User: The target is a Fido domain-containing protein from Actinomycetes: MTEYLDANDVIQIAEITLGGRVGVRDWGLLQSAVARPQASVFGEDAYPTLFDKAAALLHSVSSNHSLVDGNKRTGWASAAVFLHINGHPLKEPLDEDAAEEFVLAVAQSQLSNPEIANRLRLFVA

The starting binder is a nanobody: QLQLVESGGGLVQAGGSMRLSCAASRNVSFYAVGWHRQAPGKQRELVAKIKAKKMTYADSVKGRFTISRDNTKNTVYLQMNSLKVEDTAVYYCAAKSIWMNIRYWGQGTQVTVSS

Predicted complex (target, then binder):
């Protein structure tokens, strides 16, 4: 059974990541981003695997500007938490340069969701 | 900033049981969480941890101690059964962020096991 994050979870993650208070620019966009991993098409999951779901979350949070600041970092952190709570922790040590380059490409919509999912697999243990 | 507050320590007779609690100011599922202990004159040692869905225990406590968490209360527990005098220590709750290299500690709670 898949564990999902809600908007309050993502805000908490953002506060941890940014080290302080987090402004929500658009609550509707935030709700849309956290709901995306559970999206269905004709009664089936639009994002069938955990990594497809994590990719959808990463892309939506990093690119839809729901937060005043820290969208890219929060997107990464949210995807990492989602994978972790579903049994897939990040590798230690994390290749931080590779992660930064990857998240930037995601936020600029340079990768399809399957490509994002495949790249995410490379960061987990 | 993550705040961790331990409770539940005290005096217990050998063979007894005790449960420690660690209340967190944030969702504990966002962290690799665990318990460490430090006996007088000894180094702090890992007792138990939860990382993702995997629990890990020190050999000296396997079968006697159980780590768990309640995400609705943001609390981590250490159930200690069949306590021995050598379990006497200050027990510390610890949490490490999943996506950053930052570790947080509680202030500790004393557990004293008398024979």
């Amino acid at each position: 059974m898949t564990e999902y994050l809600d908007a309050n979870d993502v805000i908490q993650i953002a506060e941890i990541t940014l080290g302080g208070r987090v402004g929500v620019r658009d609550w509707g966009l935030l709700q849309s981003a956290v709901a995306r991993p559970q999206a269905s098409v004709f009664g089936e999951d639009a994002y069938p695997t955990l990594f497809d779901k994590a990719a959808a979350l990463l892309h939506s949070v990093s690119s839809n500007h729901s937060l005043v600041d820290g969208n890219k970092r929060t997107g990464w952190a949210s995807a990492a938490v989602f994978l972790h709570i579903n049994g897939h922790p990040l590798k230690e040590p994390l290749d931080e340069d590779a992660a930064e380059e990857f998240v930037l490409a995601v936020a600029q919509s340079q990768l399809s969701n399957p490509e994002i999912a495949n790249r995410l697999r490379l960061f987990v243990a | 900033q993550l705040q961790l507050v331990e409770s539940g320590g005290g005096l217990v007779q050998a063979g007894g049981s005790m449960r420690l609690s660690c209340a967190a100011s944030r969702n504990v599922s966002f962290y690799a969480v665990g318990w460490h202990r430090q006996a007088p004159g000894k180094q702090r040692e890992l007792v138990a941890k939860i990382k993702a869905k995997k629990m890990t225990y020190a050999d000296s406590v396997k079968g006697r101690f159980t780590i768990s968490r309640d995400n609705t209360k943001n609390t981590v527990y250490l159930q200690m059964n069949s306590l021995k005098v050598e379990d006497t220590a200050v027990y510390y709750c610890a949490a490490k962020s999943i996506w950053m290299n930052i570790r947080y500690w509680g202030q500790g709670t004393q557990v004293t096991v008398s024979s």

Where do they meet?

Expert: All structures and binding outcomes here are computed, and none is measured in an experiment. Numbering runs sequentially along each chain, without an antibody scheme.

The site is largely helical. In the binder's CDR1 loop, F30 lies against target D9, Q12, I13 and V81, while R26 pairs with target E15. In CDR3, W99 sits among target I13, I16, A77 and V81, and K96 pairs with target E92. CDR2 meets target H84 and the loop after it.

User: What does W99L do? Besides its hydrophobic contacts, binder W99 has a hydrogen bond to target T17.

Expert: It is predicted to weaken binding, so the starting design remains the incumbent, the best so far. The model cannot place the variant reliably. Leucine probably fills too little of the space, and its side chain cannot form a hydrogen bond.

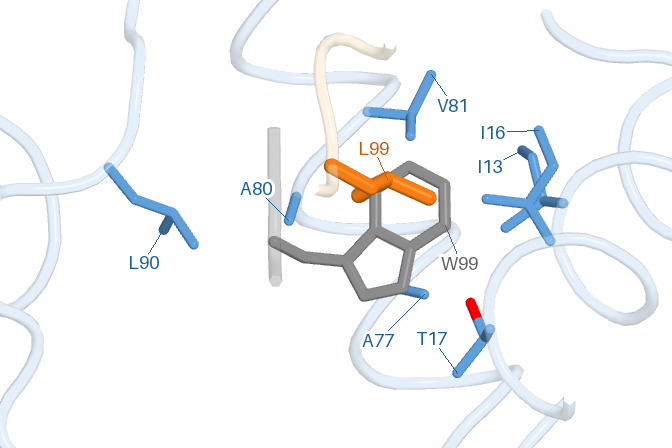
W99L, with the old side chain gray, the new one orange, and target residues including I13, I16, T17 and V81 blue. In every panel, a dashed line is a polar contact in that particular model; the text follows the consensus of the predictions, so the two can differ.

User: And N27D with S29D? Binder N27 makes a backbone hydrogen bond with target Q12, and S29 grazes target H84 and I85.

Expert: The pair scores below the incumbent, with no dependable pose. Two new carboxylates near target D9 may be repelled, but neither substitution can be blamed individually.

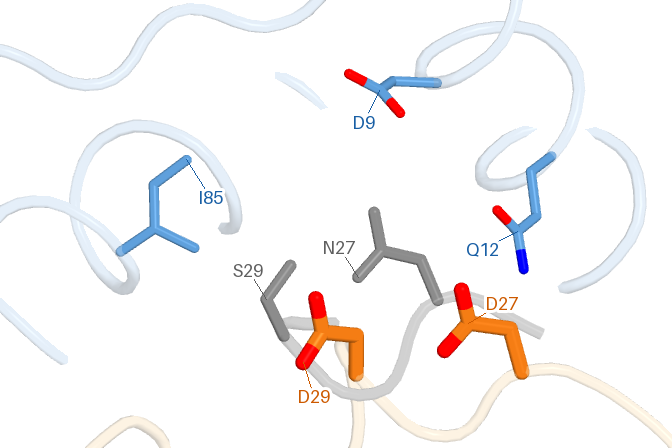
N27D and S29D with target D9, Q12 and I85.

User: Binder K51 rests on target P89 and forms a salt bridge with E92. How does K51T fare?

Expert: This variant is less likely to bind, by the model. Its placement is uncertain, but a short, uncharged threonine would presumably give up the salt bridge without supplying a replacement.

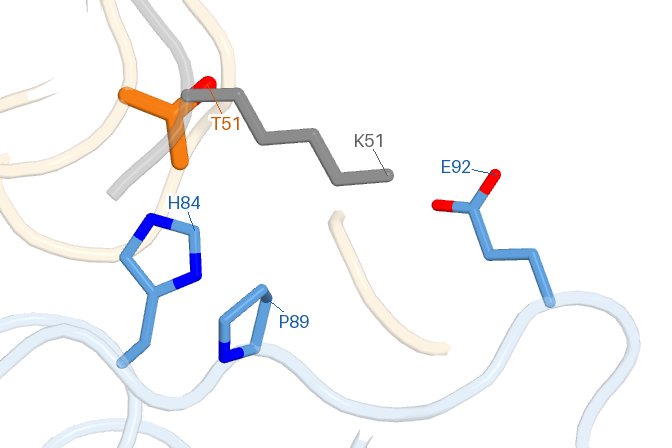
K51T laid onto the earlier design's pose, with target H84, P89 and E92.

User: What about A52Y? Binder A52 touches target H84, G87 and P89, with a backbone hydrogen bond to H84.

Expert: On this incumbent it is predicted to be deleterious, and no trustworthy pose emerges. With CDR2 lying so close to the target in this arrangement, there may be no room for a ring.

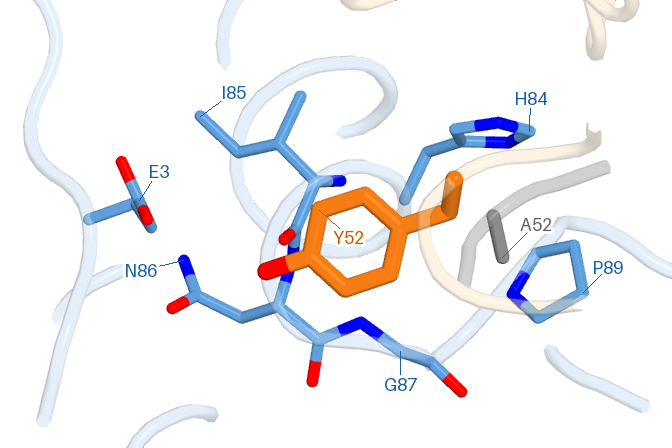
A52Y overlaid on the earlier pose, with target E3, H84, I85, G87 and P89.

User: Suppose A52Q comes with Y31I. Binder A52 has those same contacts, and Y31 only brushes target I16 and H84.

Expert: Together they score below the incumbent. The new contacts cannot be read with confidence. Glutamine might crowd the snug alanine site, though its effect is inseparable from the loss of the tyrosine.

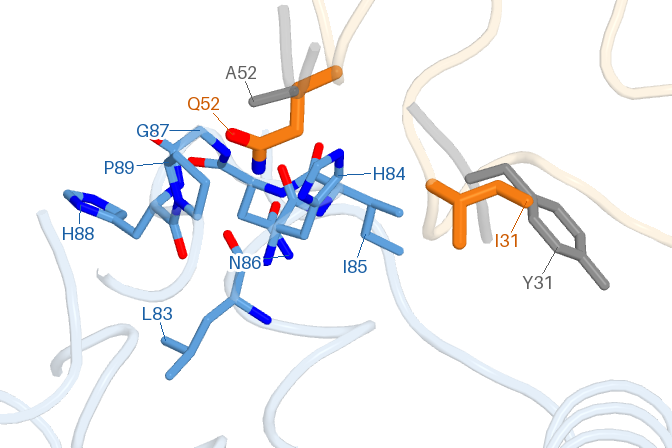
Y31I and A52Q overlaid on the earlier pose, with target L83 through P89.

User: Binder K53 has only glancing contact with target I85 and N86. What happens with K53Y?

Expert: The model predicts weaker binding and leaves the pose unresolved. The lysine's sparse contacts do not explain this result.

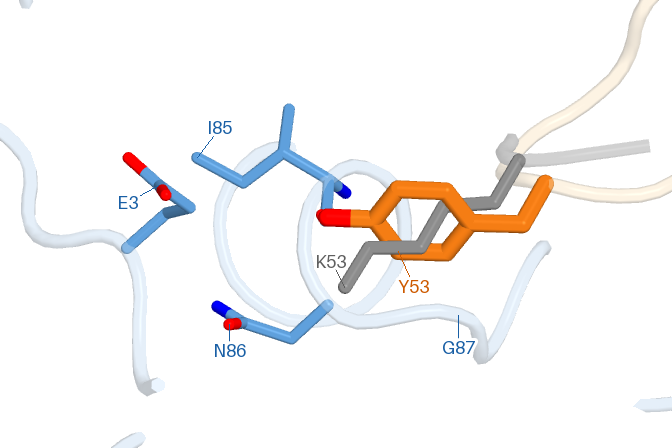
K53Y with target E3, I85, N86 and G87.

User: How about W99Y, replacing the binder tryptophan that meets target I13, I16, T17, A77 and V81?

Expert: It scores below the starting design, which is still the incumbent, and it cannot be placed securely. Taken with W99L, this suggests that neither hydrophobicity nor an aromatic ring is enough. The site seems to suit the size of the indole and the position of its hydrogen-bonding nitrogen.

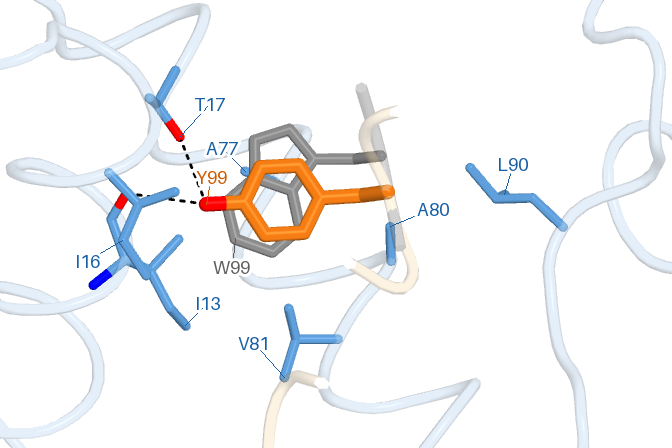
W99Y with target I13, I16, T17, A77 and V81.

User: What about S29Q with I98F? Binder S29 skims target H84 and I85, while I98 leans on H84.

Expert: The pair is predicted to strengthen binding, and both substitutions enter the incumbent. Binder Q29 forms a hydrogen bond with target Q12, and F98 keeps the contact with H84. Glutamine's longer reach and an aromatic face beside the histidine could each help, but their effects are not separated.

CDR2 changes too: binder K51 now touches target H84, while A52 loses its contacts with H84, G87 and P89.

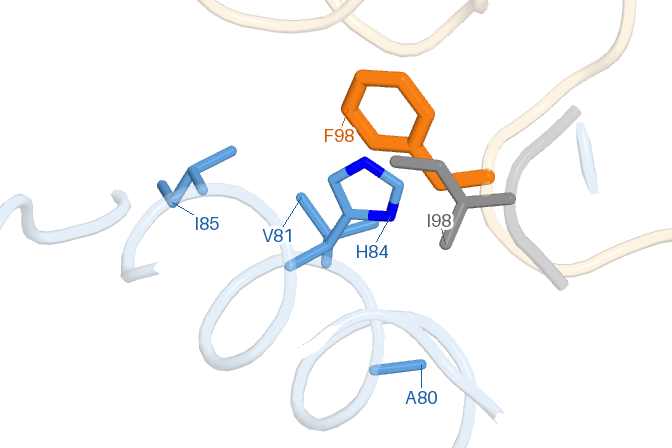
I98F with target A80, V81, H84 and I85.

User: Binder F30 is now surrounded by target L5, D9, Q12, I13 and V81. What does F30L do?

Expert: It scores far below the incumbent and has no reliable pose. Leucine is still hydrophobic, but it probably cannot span this patch between helices as the broad, flat ring does.

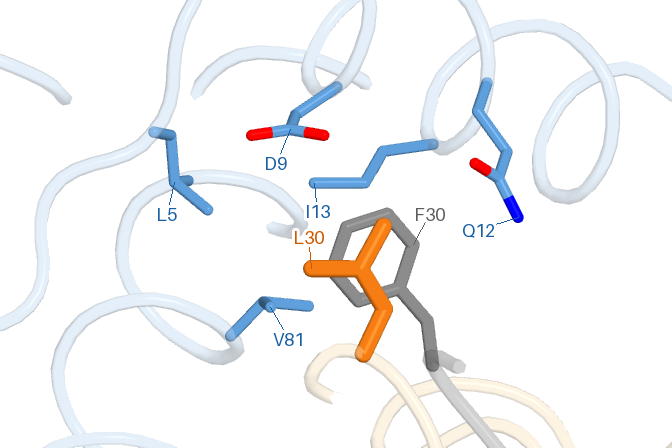
F30L with target L5, D9, Q12, I13 and V81.

User: And A52Y on this incumbent, where binder A52 has no consistent target contact?

Expert: It is predicted to strengthen binding greatly and is carried forward. Binder Y52 lies against target E3 and I85 and forms a hydrogen bond with E3. Elsewhere, binder N101 gains contact with target P93 and L94, including a hydrogen bond to the L94 backbone, while M100 leaves target I16 and T17.

The same substitution is unfavorable in the starting design, so context matters. Plausibly, once S29Q and I98F are present, position 52 is free of its tight seat and has room for a ring.

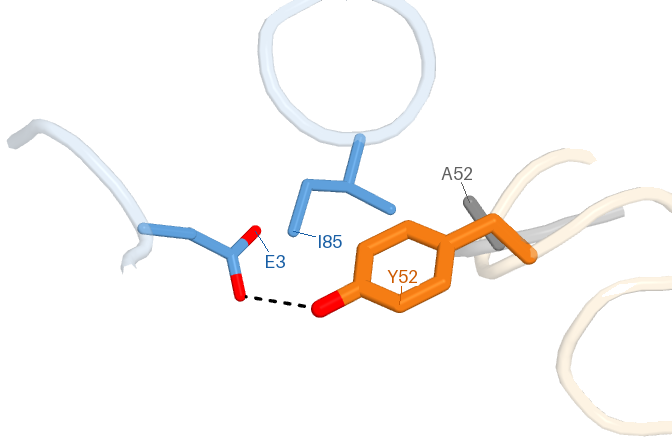
A52Y with target E3 and I85.

User: Binder F98 now contacts target V81 and H84. What about F98W?

Expert: That variant is far less likely to bind, by the model, so F98 stays. W98 keeps both contacts and adds target I85, but binder R26 loses its packing against target I16, as does Y52 against E3. The salt bridge to target E92 passes from binder K96 to K51, and M100 regains target T17. The larger ring may disturb the fit of its neighbors even while touching more itself.

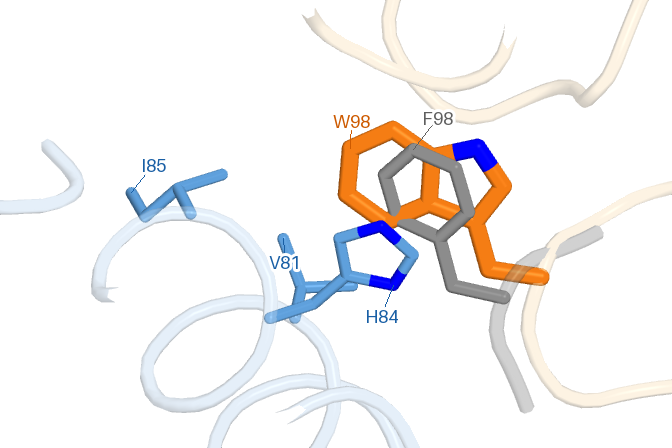
F98W with target V81, H84 and I85.

User: With Y52 present, how does F30L fare? Binder F30 still meets target L5, D9, Q12, I13 and V81.

Expert: Again it is predicted to be strongly deleterious, with no well-defined placement. The added CDR2 contacts apparently cannot compensate for a smaller side chain here.

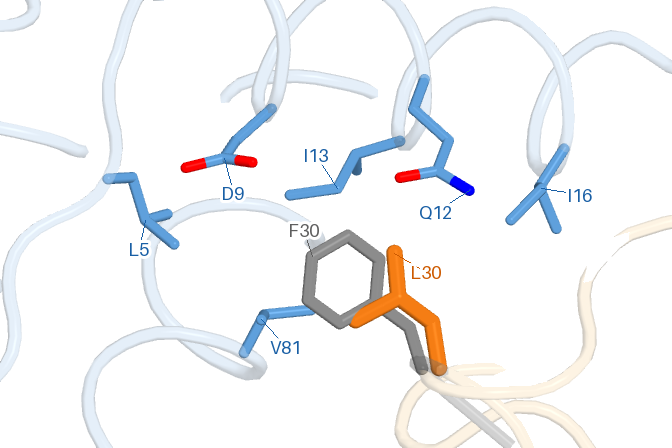
F30L with target L5, D9, Q12, I13, I16 and V81.

User: Binder Y31 now rests against target I16. What does Y31D do?

Expert: It scores far below the incumbent. D31 only grazes target H84, and the pose shifts. Binder Y52 loses its hydrogen bond to target E3, and K53 loses a salt bridge to that residue. Binder Q29 switches from target Q12 to D9, while N27 and F30 move against target I16. A charge held close to the backbone may be poorly accommodated beside this hydrophobic surface.

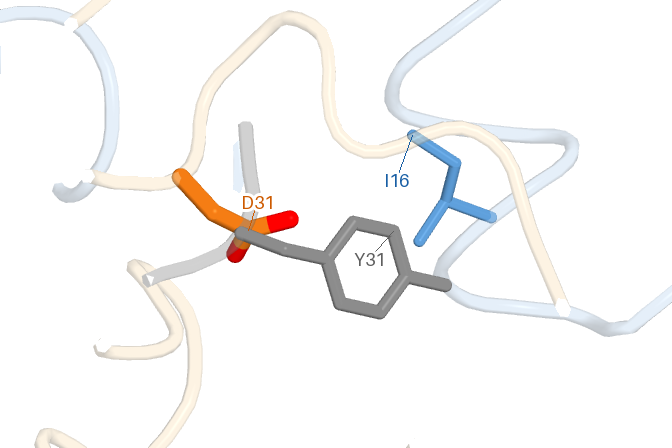
Y31D with target I16.

User: What about S97P? Binder S97 makes no lasting contact with the target.

Expert: It is predicted to be beneficial and joins the incumbent. P97 touches target I16, while binder N101 loses contact with target P93. Proline restricts the backbone, so it may also steady CDR3 just ahead of F98 and W99.

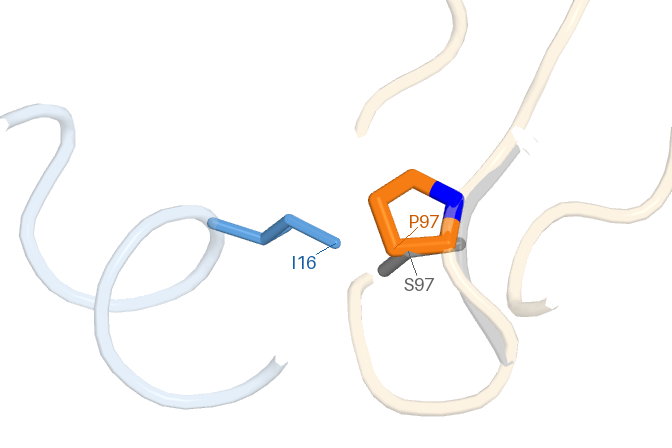
S97P with target I16.

User: Binder K51 now only brushes target H84. What happens with K51E?

Expert: This variant scores above the incumbent and replaces it. E51 forms a hydrogen bond with target H84. Packing appears between binder Q29 and target Q12, F98 and V81, and N101 and P93, while binder P97 loses target I16.

Unlike in the K51T comparison, the lysine has no salt bridge to give up. Glutamate probably suits this arrangement because it offers the histidine a hydrogen-bond acceptor.

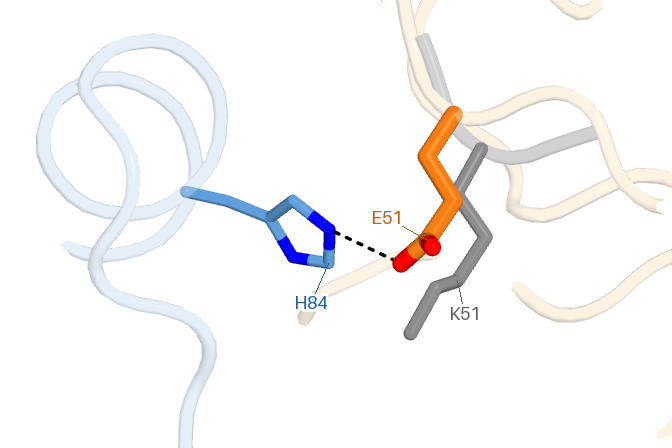
K51E with target H84.

User: And Q29R? Binder Q29 lies against target Q12 and forms a hydrogen bond with it.

Expert: It is predicted to be neutral, so Q29 stays. R29 makes a salt bridge with target D9 instead, and binder N27 loses its packing against Q12. One polar interaction seems to be exchanged for another of similar worth.

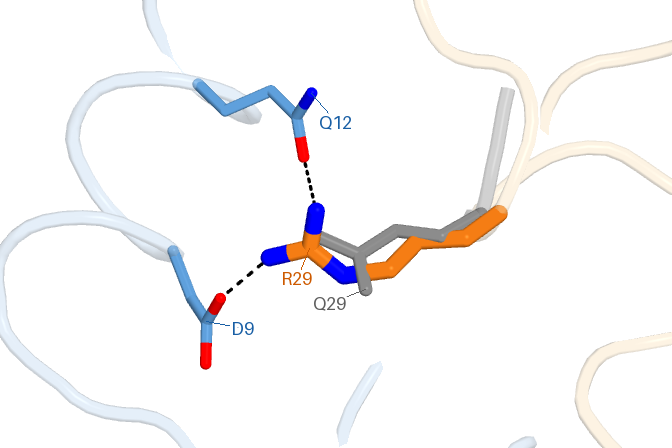
Q29R with target D9 and Q12.

User: What does Y31E do, with binder Y31 still against target I16?

Expert: It scores about level with the incumbent and is not kept. E31 makes only light contact with I16, which binder M100 now also touches. The ring therefore looks dispensable here. Glutamate's extra length may hold the charge farther out than aspartate can, although the incumbent has also changed since Y31D.

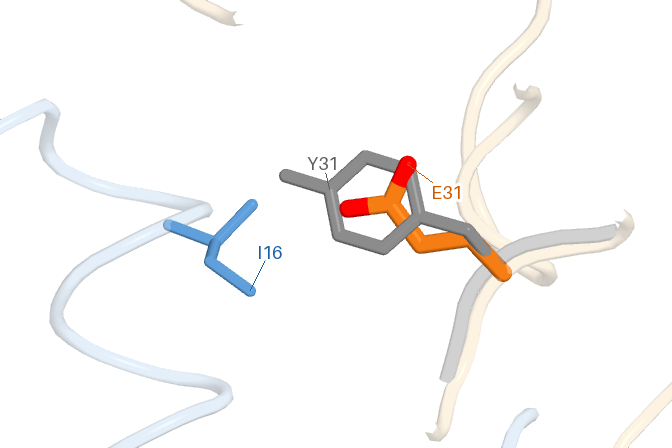
Y31E with target I16.

User: Binder N101 contacts target P93 and L94, with hydrogen bonds to the L94 backbone and to E96. How does N101S fare?

Expert: Predicted binding is essentially unchanged, and N101 stays. Serine scarcely reaches target E96. Binder P97 regains target I16, while Q29 and K96 lose packing against target Q12 and E92, respectively. The asparagine's hydrogen bonds may offer little net gain over bonds to water.

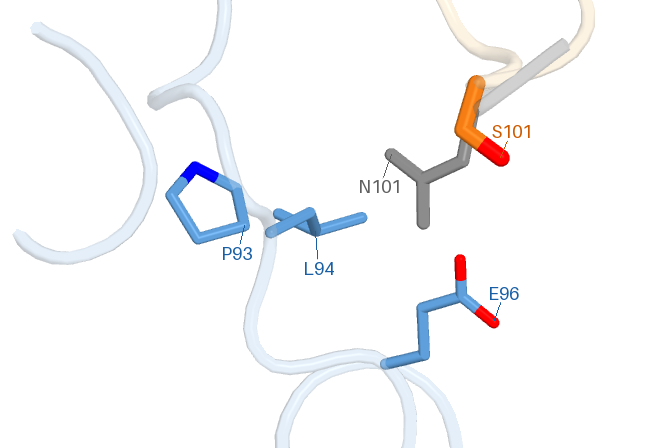
N101S with target P93, L94 and E96.

User: And N101L, replacing that same asparagine beside target P93, L94 and E96?

Expert: It is about as likely to bind, by the model, so the incumbent holds. Leucine just skims E96, and the surrounding contacts change as they do with serine. That two such different side chains are tolerated suggests this position contributes little.

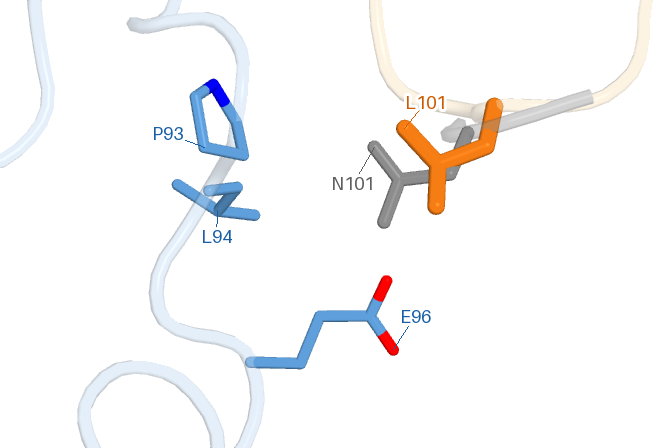
N101L with target P93, L94 and E96.

User: Which design is best overall?

Expert: The one carrying S29Q, K51E, A52Y, S97P and I98F. It scores far above the starting design, and its interface is predicted with confidence.

Its sequence is: QLQLVESGGGLVQAGGSMRLSCAASRNVQFYAVGWHRQAPGKQRELVAKIEYKKMTYADSVKGRFTISRDNTKNTVYLQMNSLKVEDTAVYYCAAKPFWMNIRYWGQGTQVTVSS

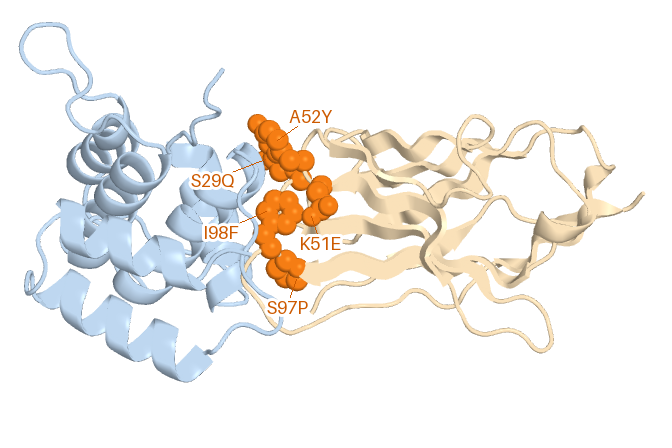
The final complex, with the target pale blue, the binder pale orange, and side chains that differ from the start as orange spheres.

User: What does this target want from a binder?

Expert: The predictions favor well-fitted aromatic side chains on its hydrophobic helical surface. These are binder F30 against target L5, I13 and V81, and W99 among I13, I16, A77 and V81 with a hydrogen bond to T17. Phenylalanine at binder position 98 suits target V81 and H84, though its predicted gain is shared with S29Q.

With that pair in place, the model favors tyrosine at binder position 52 to reach target E3 and I85, proline at 97, and glutamate at 51 to meet target H84. The best design also keeps binder K53 and K96 opposite target E3 and E92. There is more freedom at binder position 29, which takes glutamine or arginine, at 31, which takes tyrosine or glutamate, and at 101, which takes asparagine, serine or leucine.

The predictions argue against shrinking binder F30 or W99, enlarging F98 to tryptophan, and placing aspartate at 31 or tyrosine at 53. They also disfavor paired aspartates at 27 and 29. Choices in CDR2 appear to depend on how the loop sits: while it lies against target P89, both threonine at 51 and tyrosine at 52 are predicted to weaken binding.